# Side-chain changes in a minibinder designed against acylphosphatase

A binder at this site on acylphosphatase from Ustilaginomycotina faces a largely polar surface, where a helix, a loop and a strand present mixed charges and exposed backbone groups around an isoleucine. Covering such a surface displaces water, whose interactions the binder must replace. Every statement about binding here is inferred from predicted structures, and neither structures nor outcomes are measured.

Target sequence: MSSYLYFRVTGLVQGVLFRKSTLQQAHDLQLRGWVRNEPDGSVCGEAAGPTEHVQRLRDYLHIGPREARVDNVDVMFIKHHDISTSTLPIPFEIRS

Starting binder sequence: SNGLSRIEQIRLAYGAQRRQFLEFMETGKLDEAEKLANAMEKEYKALIKAATDPEEKELAEKDLKKARIMKNMVATRRAEQQ

This is the structural model for those sequences.
């Protein structure tokens, strides 16, 4: 069963390879979606795929890569997402 | 008197622990990563119990959540390698 995740990560999360590490995690988990730096200093994105894999990405976002400091992760998580109607990117991508 | 506040001390300790955890995961030292995550969980549970400052308690609760996530990350990595 598939799930959908929107996330917004705050803290010291830009300029620390956060997007690259999220991309690697999402690829390893075979998730579709995207991640982007926001002008307010946050990192935001969307992901969709097998529920267990989406949950693992969500968990990872609380830890982050070596140089990050994650203060908060705001999420919208939707179980039983109809992946067949998803327009999220395959493969998972970094957006500008 | 002290050079660092209690909040600053907790933040620095967590930061060092997290960096060590990530290094253990990156180098495949899963027993060490698990031992560290378990020790962190025990430490932050004790800090939550002892805290009288709401800010200190809130920080420790966030760090406890992160320690539990670290334990899950180790368990998942072990399952993938079997």
């Amino acid at each position: 069963m598939s799930s959908y995740l929107y996330f917004r990560v705050t803290g010291l999360v830009q300029g620390v390879l956060f997007r690259k590490s999220t991309l690697q995690q999402a690829h390893d988990l075979q998730l579709r979606g995207w991640v982007r730096n926001e002008p307010d200093g946050s990192v935001c994105g969307e992901a969709a795929g097998p529920t267990e894999h989406v949950q693992r990405l969500r968990d990872y976002l609380h830890i982050g890569p070596r140089e990050a400091r994650v203060d908060n992760v705001d999420v919208m998580f939707i179980k039983h997402h109809d992946i067949s109607t998803s327009t999220l990117p395959i493969p998972f991508e970094i957006r500008s | 008197s002290n050079g660092l506040s209690r909040i600053e001390q907790i933040r620095l300790a967590y930061g060092a622990q997290r960096r060590q955890f990530l290094e253990f995961m990156e180098t495949g030292k899963l027993d060490e990563a698990e031992k560290l995550a378990n020790a962190m969980e025990k430490e932050y549970k004790a800090l939550i119990k002892a805290a009288t400052d709401p800010e200190e308690k809130e920080l420790a609760e966030k760090d406890l959540k992160k320690a539990r996530i670290m334990k899950n990350m180790v368990a998942t990595r072990r399952a993938e390698q079997q």

The 82-residue binder meets the target with its first and third helices. Each trial is compared with the parent sequence, the best design up to that point.

## Glu23→Asp

Binder Glu23, in helix 1, has no persistent contact with the target. With aspartate in its place, the design ranks better and becomes the parent sequence. Asp23 forms a salt bridge with target Arg66, and binder Lys62 gains a hydrogen bond to the backbone of target Asp71. The shorter side chain probably holds its carboxylate in a more useful position.

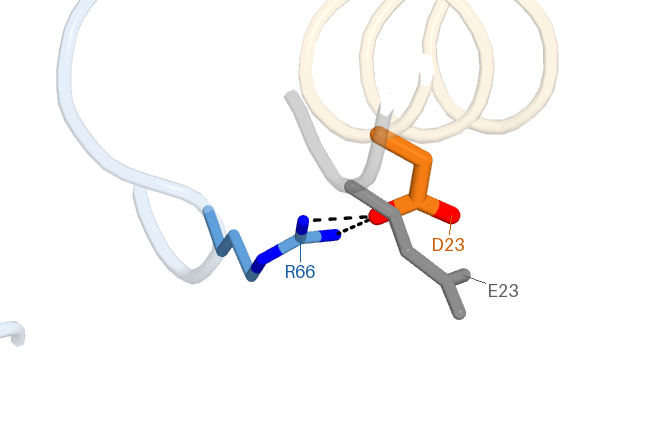
Glu23→Asp beside target Arg66, with the old side chain in gray, the new one in orange and the target in blue. Here and below, any dashes link polar atoms that lie close in one sampled model; the text counts only contacts that most of the models share.

## Arg18→Ala

Binder Arg18, in helix 1, lies against target Ile63 and Arg66 and hydrogen-bonds to the loop backbone at Gly64, Pro65, Arg66 and Ala68. The alanine variant ranks far worse and is dropped. No reliable bound arrangement is predicted, plausibly because a methyl group can neither reach the loop nor donate hydrogen bonds.

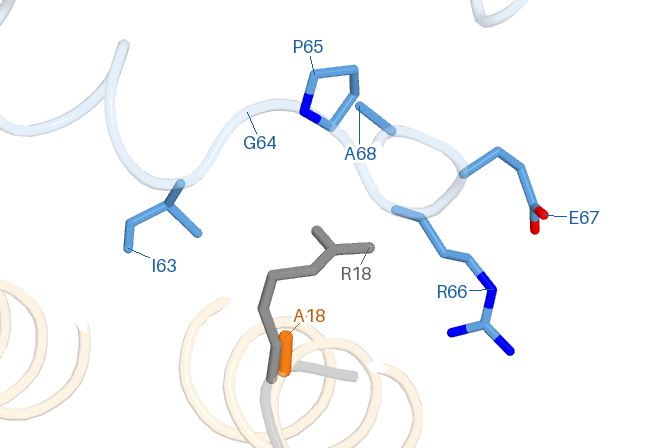
Arg18→Ala with target residues Ile63 to Ala68.

## Arg18→Lys

Lysine now replaces the same loop-contacting arginine. This design ranks far better and is carried forward. Lys18 still rests against target Ile63 and Arg66, and hydrogen-bonds to the backbone of Ile63, Pro65 and Ala68, although binder Thr76 loses contact with target Arg56. A compact ammonium group may fit among the loop carbonyls more easily than a broad guanidinium.

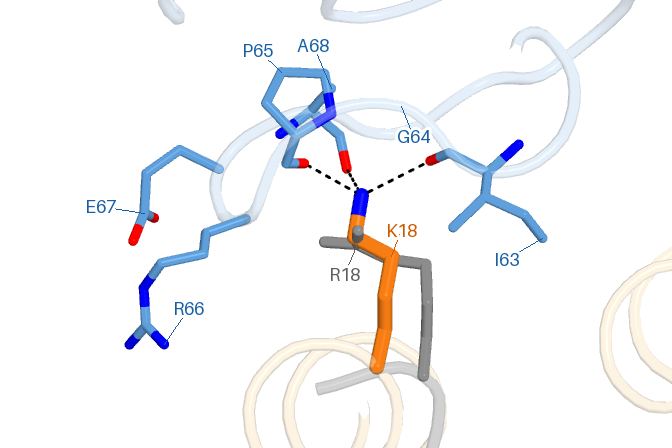
Arg18→Lys with target residues Ile63 to Ala68.

## Lys65→Tyr and Arg77→Lys

Both changes fall in binder helix 3, where Lys65 touches target His62 and Arg77 has no lasting target contact. Together they rank better, and both enter the parent sequence. Tyr65 lies against His62, while Lys77 remains unengaged. An aromatic ring may give the histidine a broader packing surface, but neither change is tested alone.

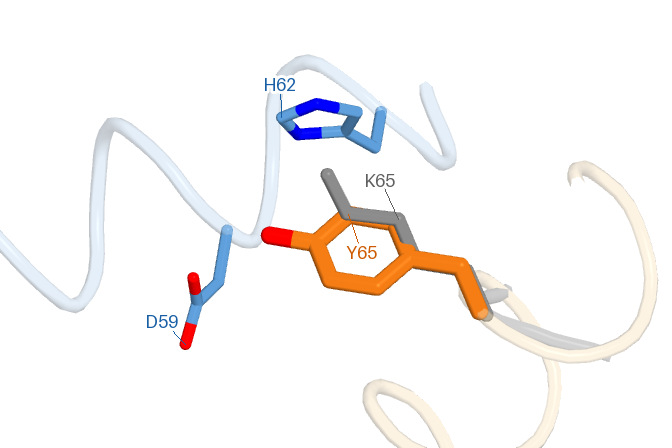
Lys65→Tyr near target Asp59 and His62.

## Lys62→Ser

In helix 3, binder Lys62 hydrogen-bonds to the backbone of target Asp71. Serine ranks far worse, so lysine stays. The variant cannot be placed on the target with confidence, and serine is probably too short to reach the strand.

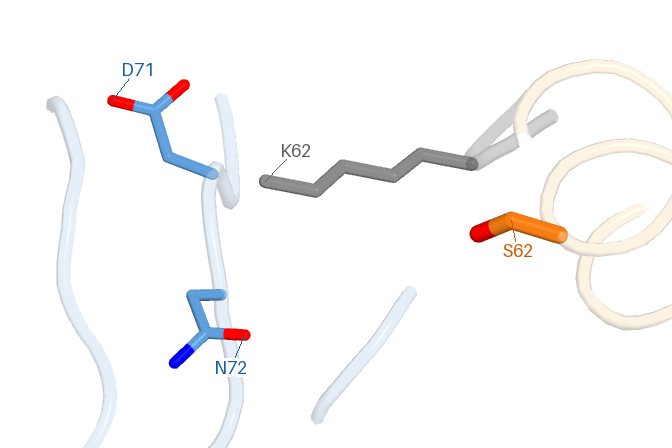
Lys62→Ser near target Asp71 and Asn72.

## Lys66→Arg

Binder Lys66, in helix 3, rests on target Ile63 and hydrogen-bonds to the backbone of Val70. Arginine leaves the ranking essentially unchanged and is not adopted. It reproduces both contacts, suggesting that either long, positively charged donor serves here.

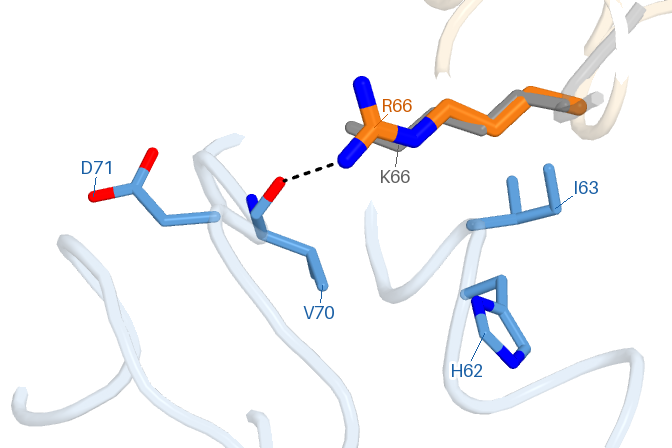
Binder Lys66→Arg with target His62, Ile63, Val70 and Asp71.

## Lys66→Glu

This change reverses the charge of the binder lysine that contacts target Ile63 and Val70. The result ranks far worse and is set aside. Glu66 touches target His62 and Ile63 but loses the Val70 hydrogen bond. Binder Lys62 shifts its own bond from the backbone of target Asp71 to that of Val70, while still touching Asp71. The likely difficulty is that a carboxylate cannot donate to a backbone carbonyl.

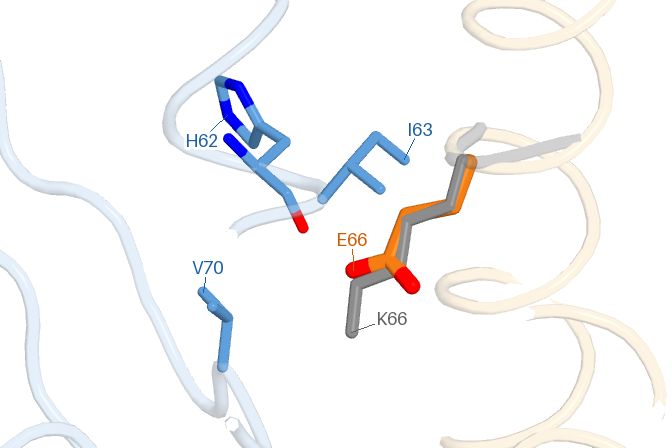
Binder Lys66→Glu with target His62, Ile63 and Val70.

## Lys18→Tyr and Arg19→Glu

In the parent sequence, Lys18 bonds to the target loop, while its neighbor Arg19 leans on target Arg66 and makes a backbone hydrogen bond with it. The double change ranks far worse and is discarded. The prediction yields no trustworthy complex. Tyrosine may crowd the loop, and glutamate may repel target Glu67, but their effects cannot be separated.

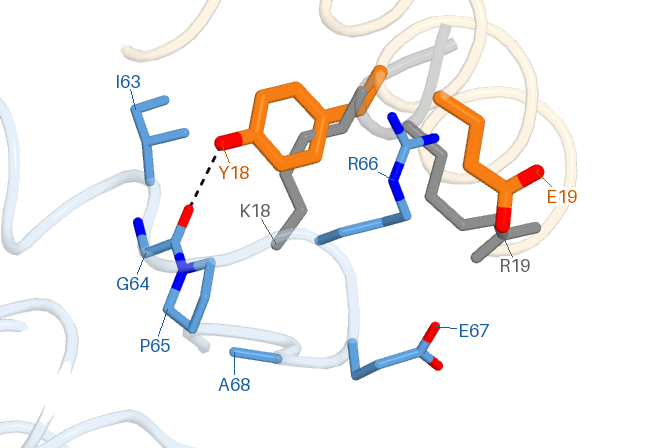
Lys18→Tyr and Arg19→Glu with target residues Ile63 to Ala68.

## Arg11→Tyr

Binder Arg11, in helix 1, lies against target Arg69 despite their like charges. Tyrosine ranks worse, and arginine is retained. Tyr11 still touches Arg69, which now also contacts binder Tyr14, forms a salt bridge with binder Asp63 and approaches binder Lys66. That new pairing of positive charges may offset the gains, but the contacts do not clearly explain the result.

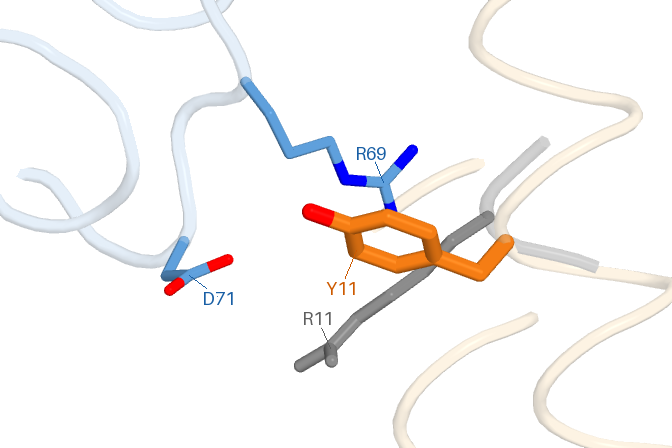
Arg11→Tyr near target Arg69 and Asp71.

## Glu80→Leu

Near the end of helix 3, binder Glu80 forms a salt bridge with target Arg56. With leucine the design ranks worse and is not kept. Leu80 only grazes Arg56, so the lost charge pair is the likely cost.

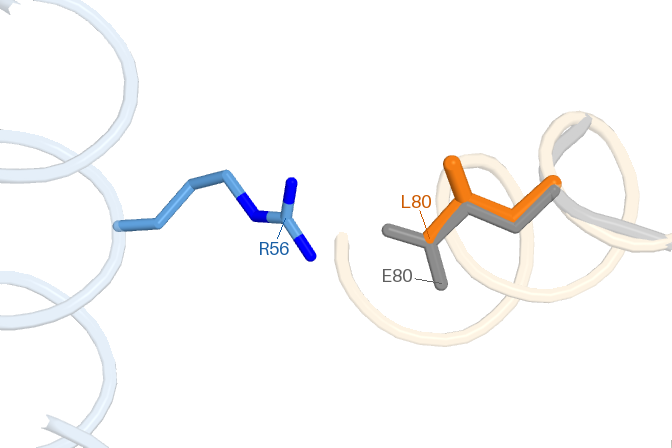
Glu80→Leu beside target Arg56.

## Arg19→Leu

Binder Arg19 meets target Arg66 through packing and a backbone hydrogen bond. The leucine variant ranks level with the parent sequence, which stays in place. Leu19 keeps only the packing, suggesting that the hydrogen bond is dispensable.

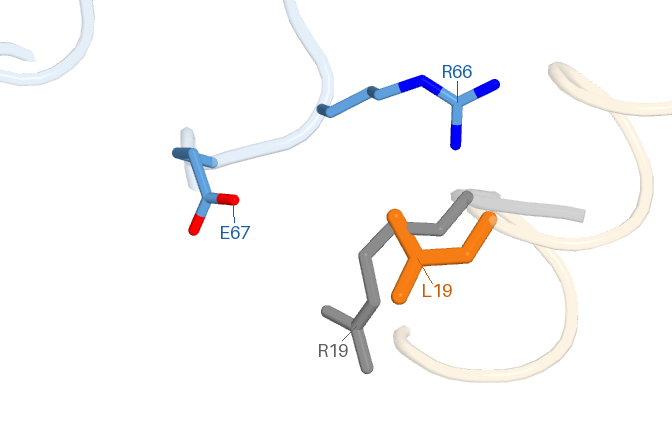
Arg19→Leu near target Arg66 and Glu67.

## Arg19→Val

A shorter, branched residue replaces the same arginine beside target Arg66. The rank is about the same, and valine is not carried forward. Val19 keeps the backbone hydrogen bond without the packing, so this position appears to need neither length nor positive charge.

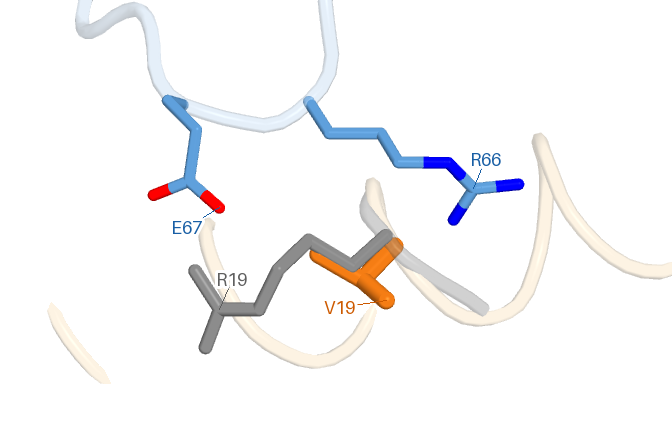
Arg19→Val near target Arg66 and Glu67.

## Lys18→Gln

Binder Lys18 touches target Ile63 and Arg66 and bonds to the backbone of Ile63, Pro65 and Ala68. Glutamine ranks comparably, and the parent sequence keeps lysine. Gln18 touches Ile63 and bonds to the backbone of Pro65, Arg66 and Ala68, while binder Leu22 and Thr76 gain contacts with target Pro65 and Arg56, respectively. A flexible, compact donor seems to matter more here than charge.

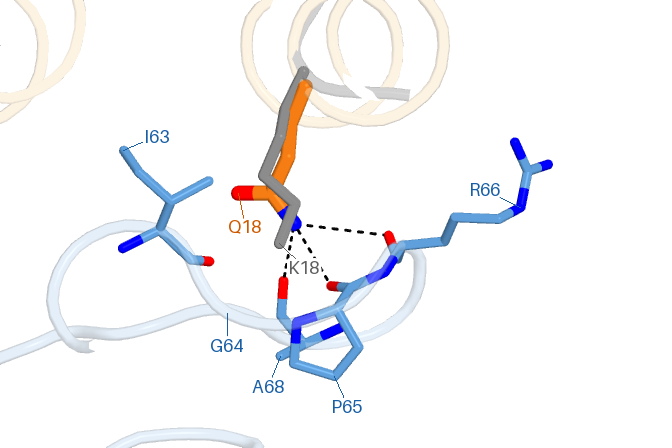
Lys18→Gln with target Ile63, Gly64, Pro65, Arg66 and Ala68.

## Asp23→Asn

Binder Asp23, the salt-bridge partner of target Arg66, becomes a neutral amide. This variant ranks far worse and is rejected. Asn23 holds no stable target contact. Because the two side chains are similar in size, the loss of charge is probably responsible.

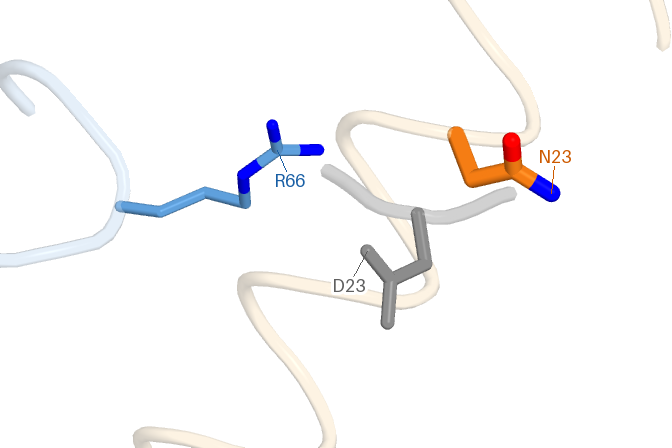
Asp23→Asn beside target Arg66.

## Ala51→Ser

Ala51 sits in a binder loop away from the target. Serine makes little difference to the rank and is not retained. It also forms no target contact, consistent with a position outside the interface.

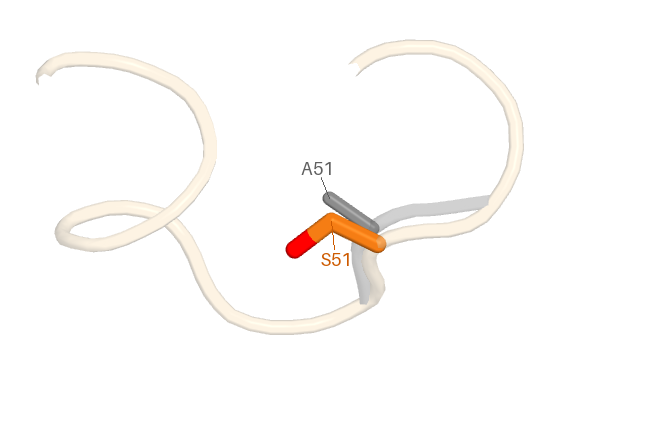
Ala51→Ser, with no target residue near enough to be shown.

## Ile48→Ala

Binder Ile48, in helix 2, does not engage the target. Alanine ranks about equally, leaving the parent sequence unaltered. Ala48 is likewise out of contact, and the modelled fold apparently tolerates the smaller side chain.

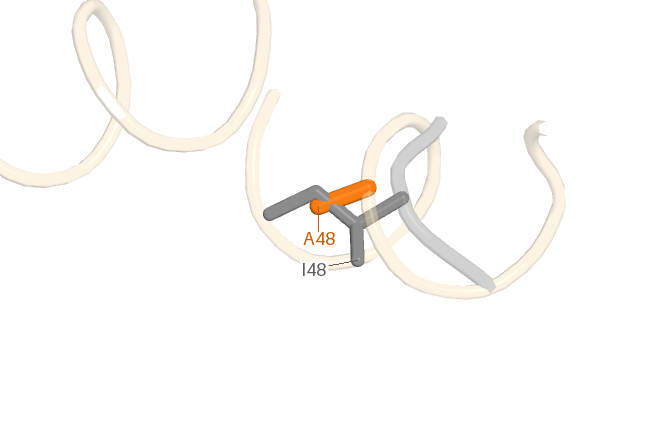
Ile48→Ala, with no target residue close enough to appear.

## Glu26→Asp

Binder Glu26 lies about a helical turn beyond Asp23 and has no sustained target contact. Shortening it gives a similar rank, so glutamate remains. Asp26 finds no target partner either, which probably explains the indifference to length.

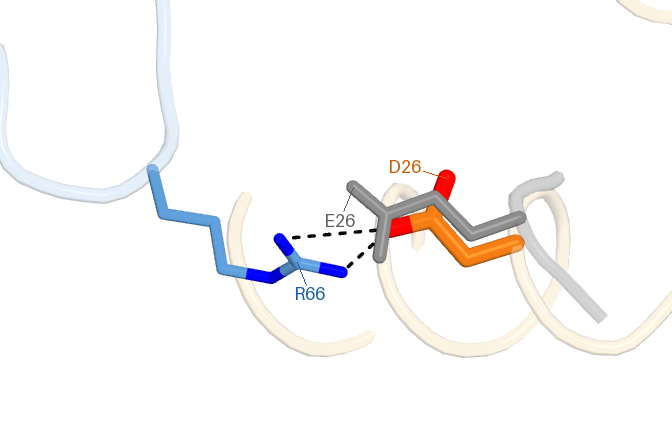
Glu26→Asp with target Arg66.

## Ile69→Gln

Binder Ile69, in helix 3, sits against Asp59, His62 and Ile63 of the target helix. The glutamine variant ranks far worse and is not taken up. Gln69 touches only Asp59, although binder Lys66 gains contact with target His62 and binder Thr76 with target Arg56. A polar amide is probably a poor substitute for branched hydrocarbon against target Ile63.

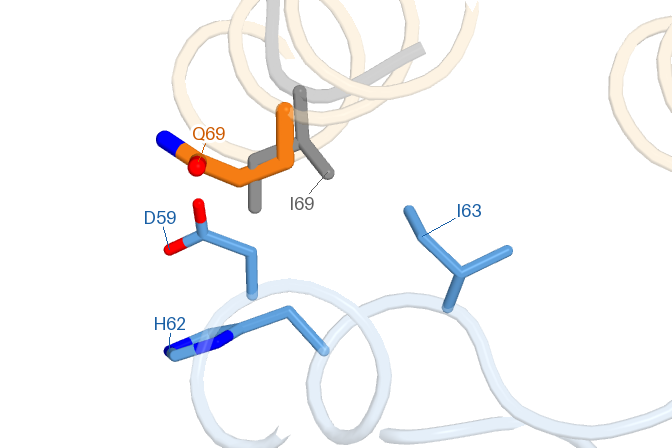
Ile69→Gln with target Asp59, His62 and Ile63.

## The resulting design and the preferences of the site

The best design carries Arg18→Lys, Glu23→Asp, Lys65→Tyr and Arg77→Lys. It ranks far better than the starting sequence, and its interface is predicted with confidence.

Final binder sequence: SNGLSRIEQIRLAYGAQKRQFLDFMETGKLDEAEKLANAMEKEYKALIKAATDPEEKELAEKDLYKARIMKNMVATKRAEQQ

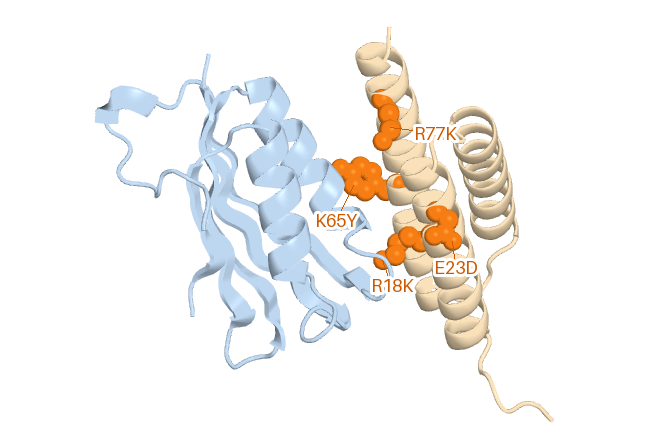
The final complex, with the target in pale blue, the binder in pale orange and the side chains that differ from the start as orange spheres.

On binder helix 1, the predictions favor a flexible, compact hydrogen-bond donor at position 18, lysine or glutamine, to meet the backbone of the target loop. Arginine is much less suitable there, and alanine less suitable still. Position 23 favors aspartate opposite target Arg66, apparently for both its charge and its length, since neither asparagine nor glutamate matches it. Position 11 prefers arginine to tyrosine despite the nearby target Arg69.

On helix 3, the predictions favor long, positively charged donors facing the target strand: lysine at 62, and lysine or arginine at 66. They also favor hydrophobic isoleucine at 69 against the target helix and glutamate at 80 opposite target Arg56. Tyrosine at 65 may help against target His62, though it is supported only together with Lys77.

Binder positions 19, 26, 48 and 51 tolerate the single changes tried. The changes to avoid, on these predictions, are those that remove a donor to the target backbone at 18, 62 or 66, neutralize the acids at 23 or 80, or make position 69 polar.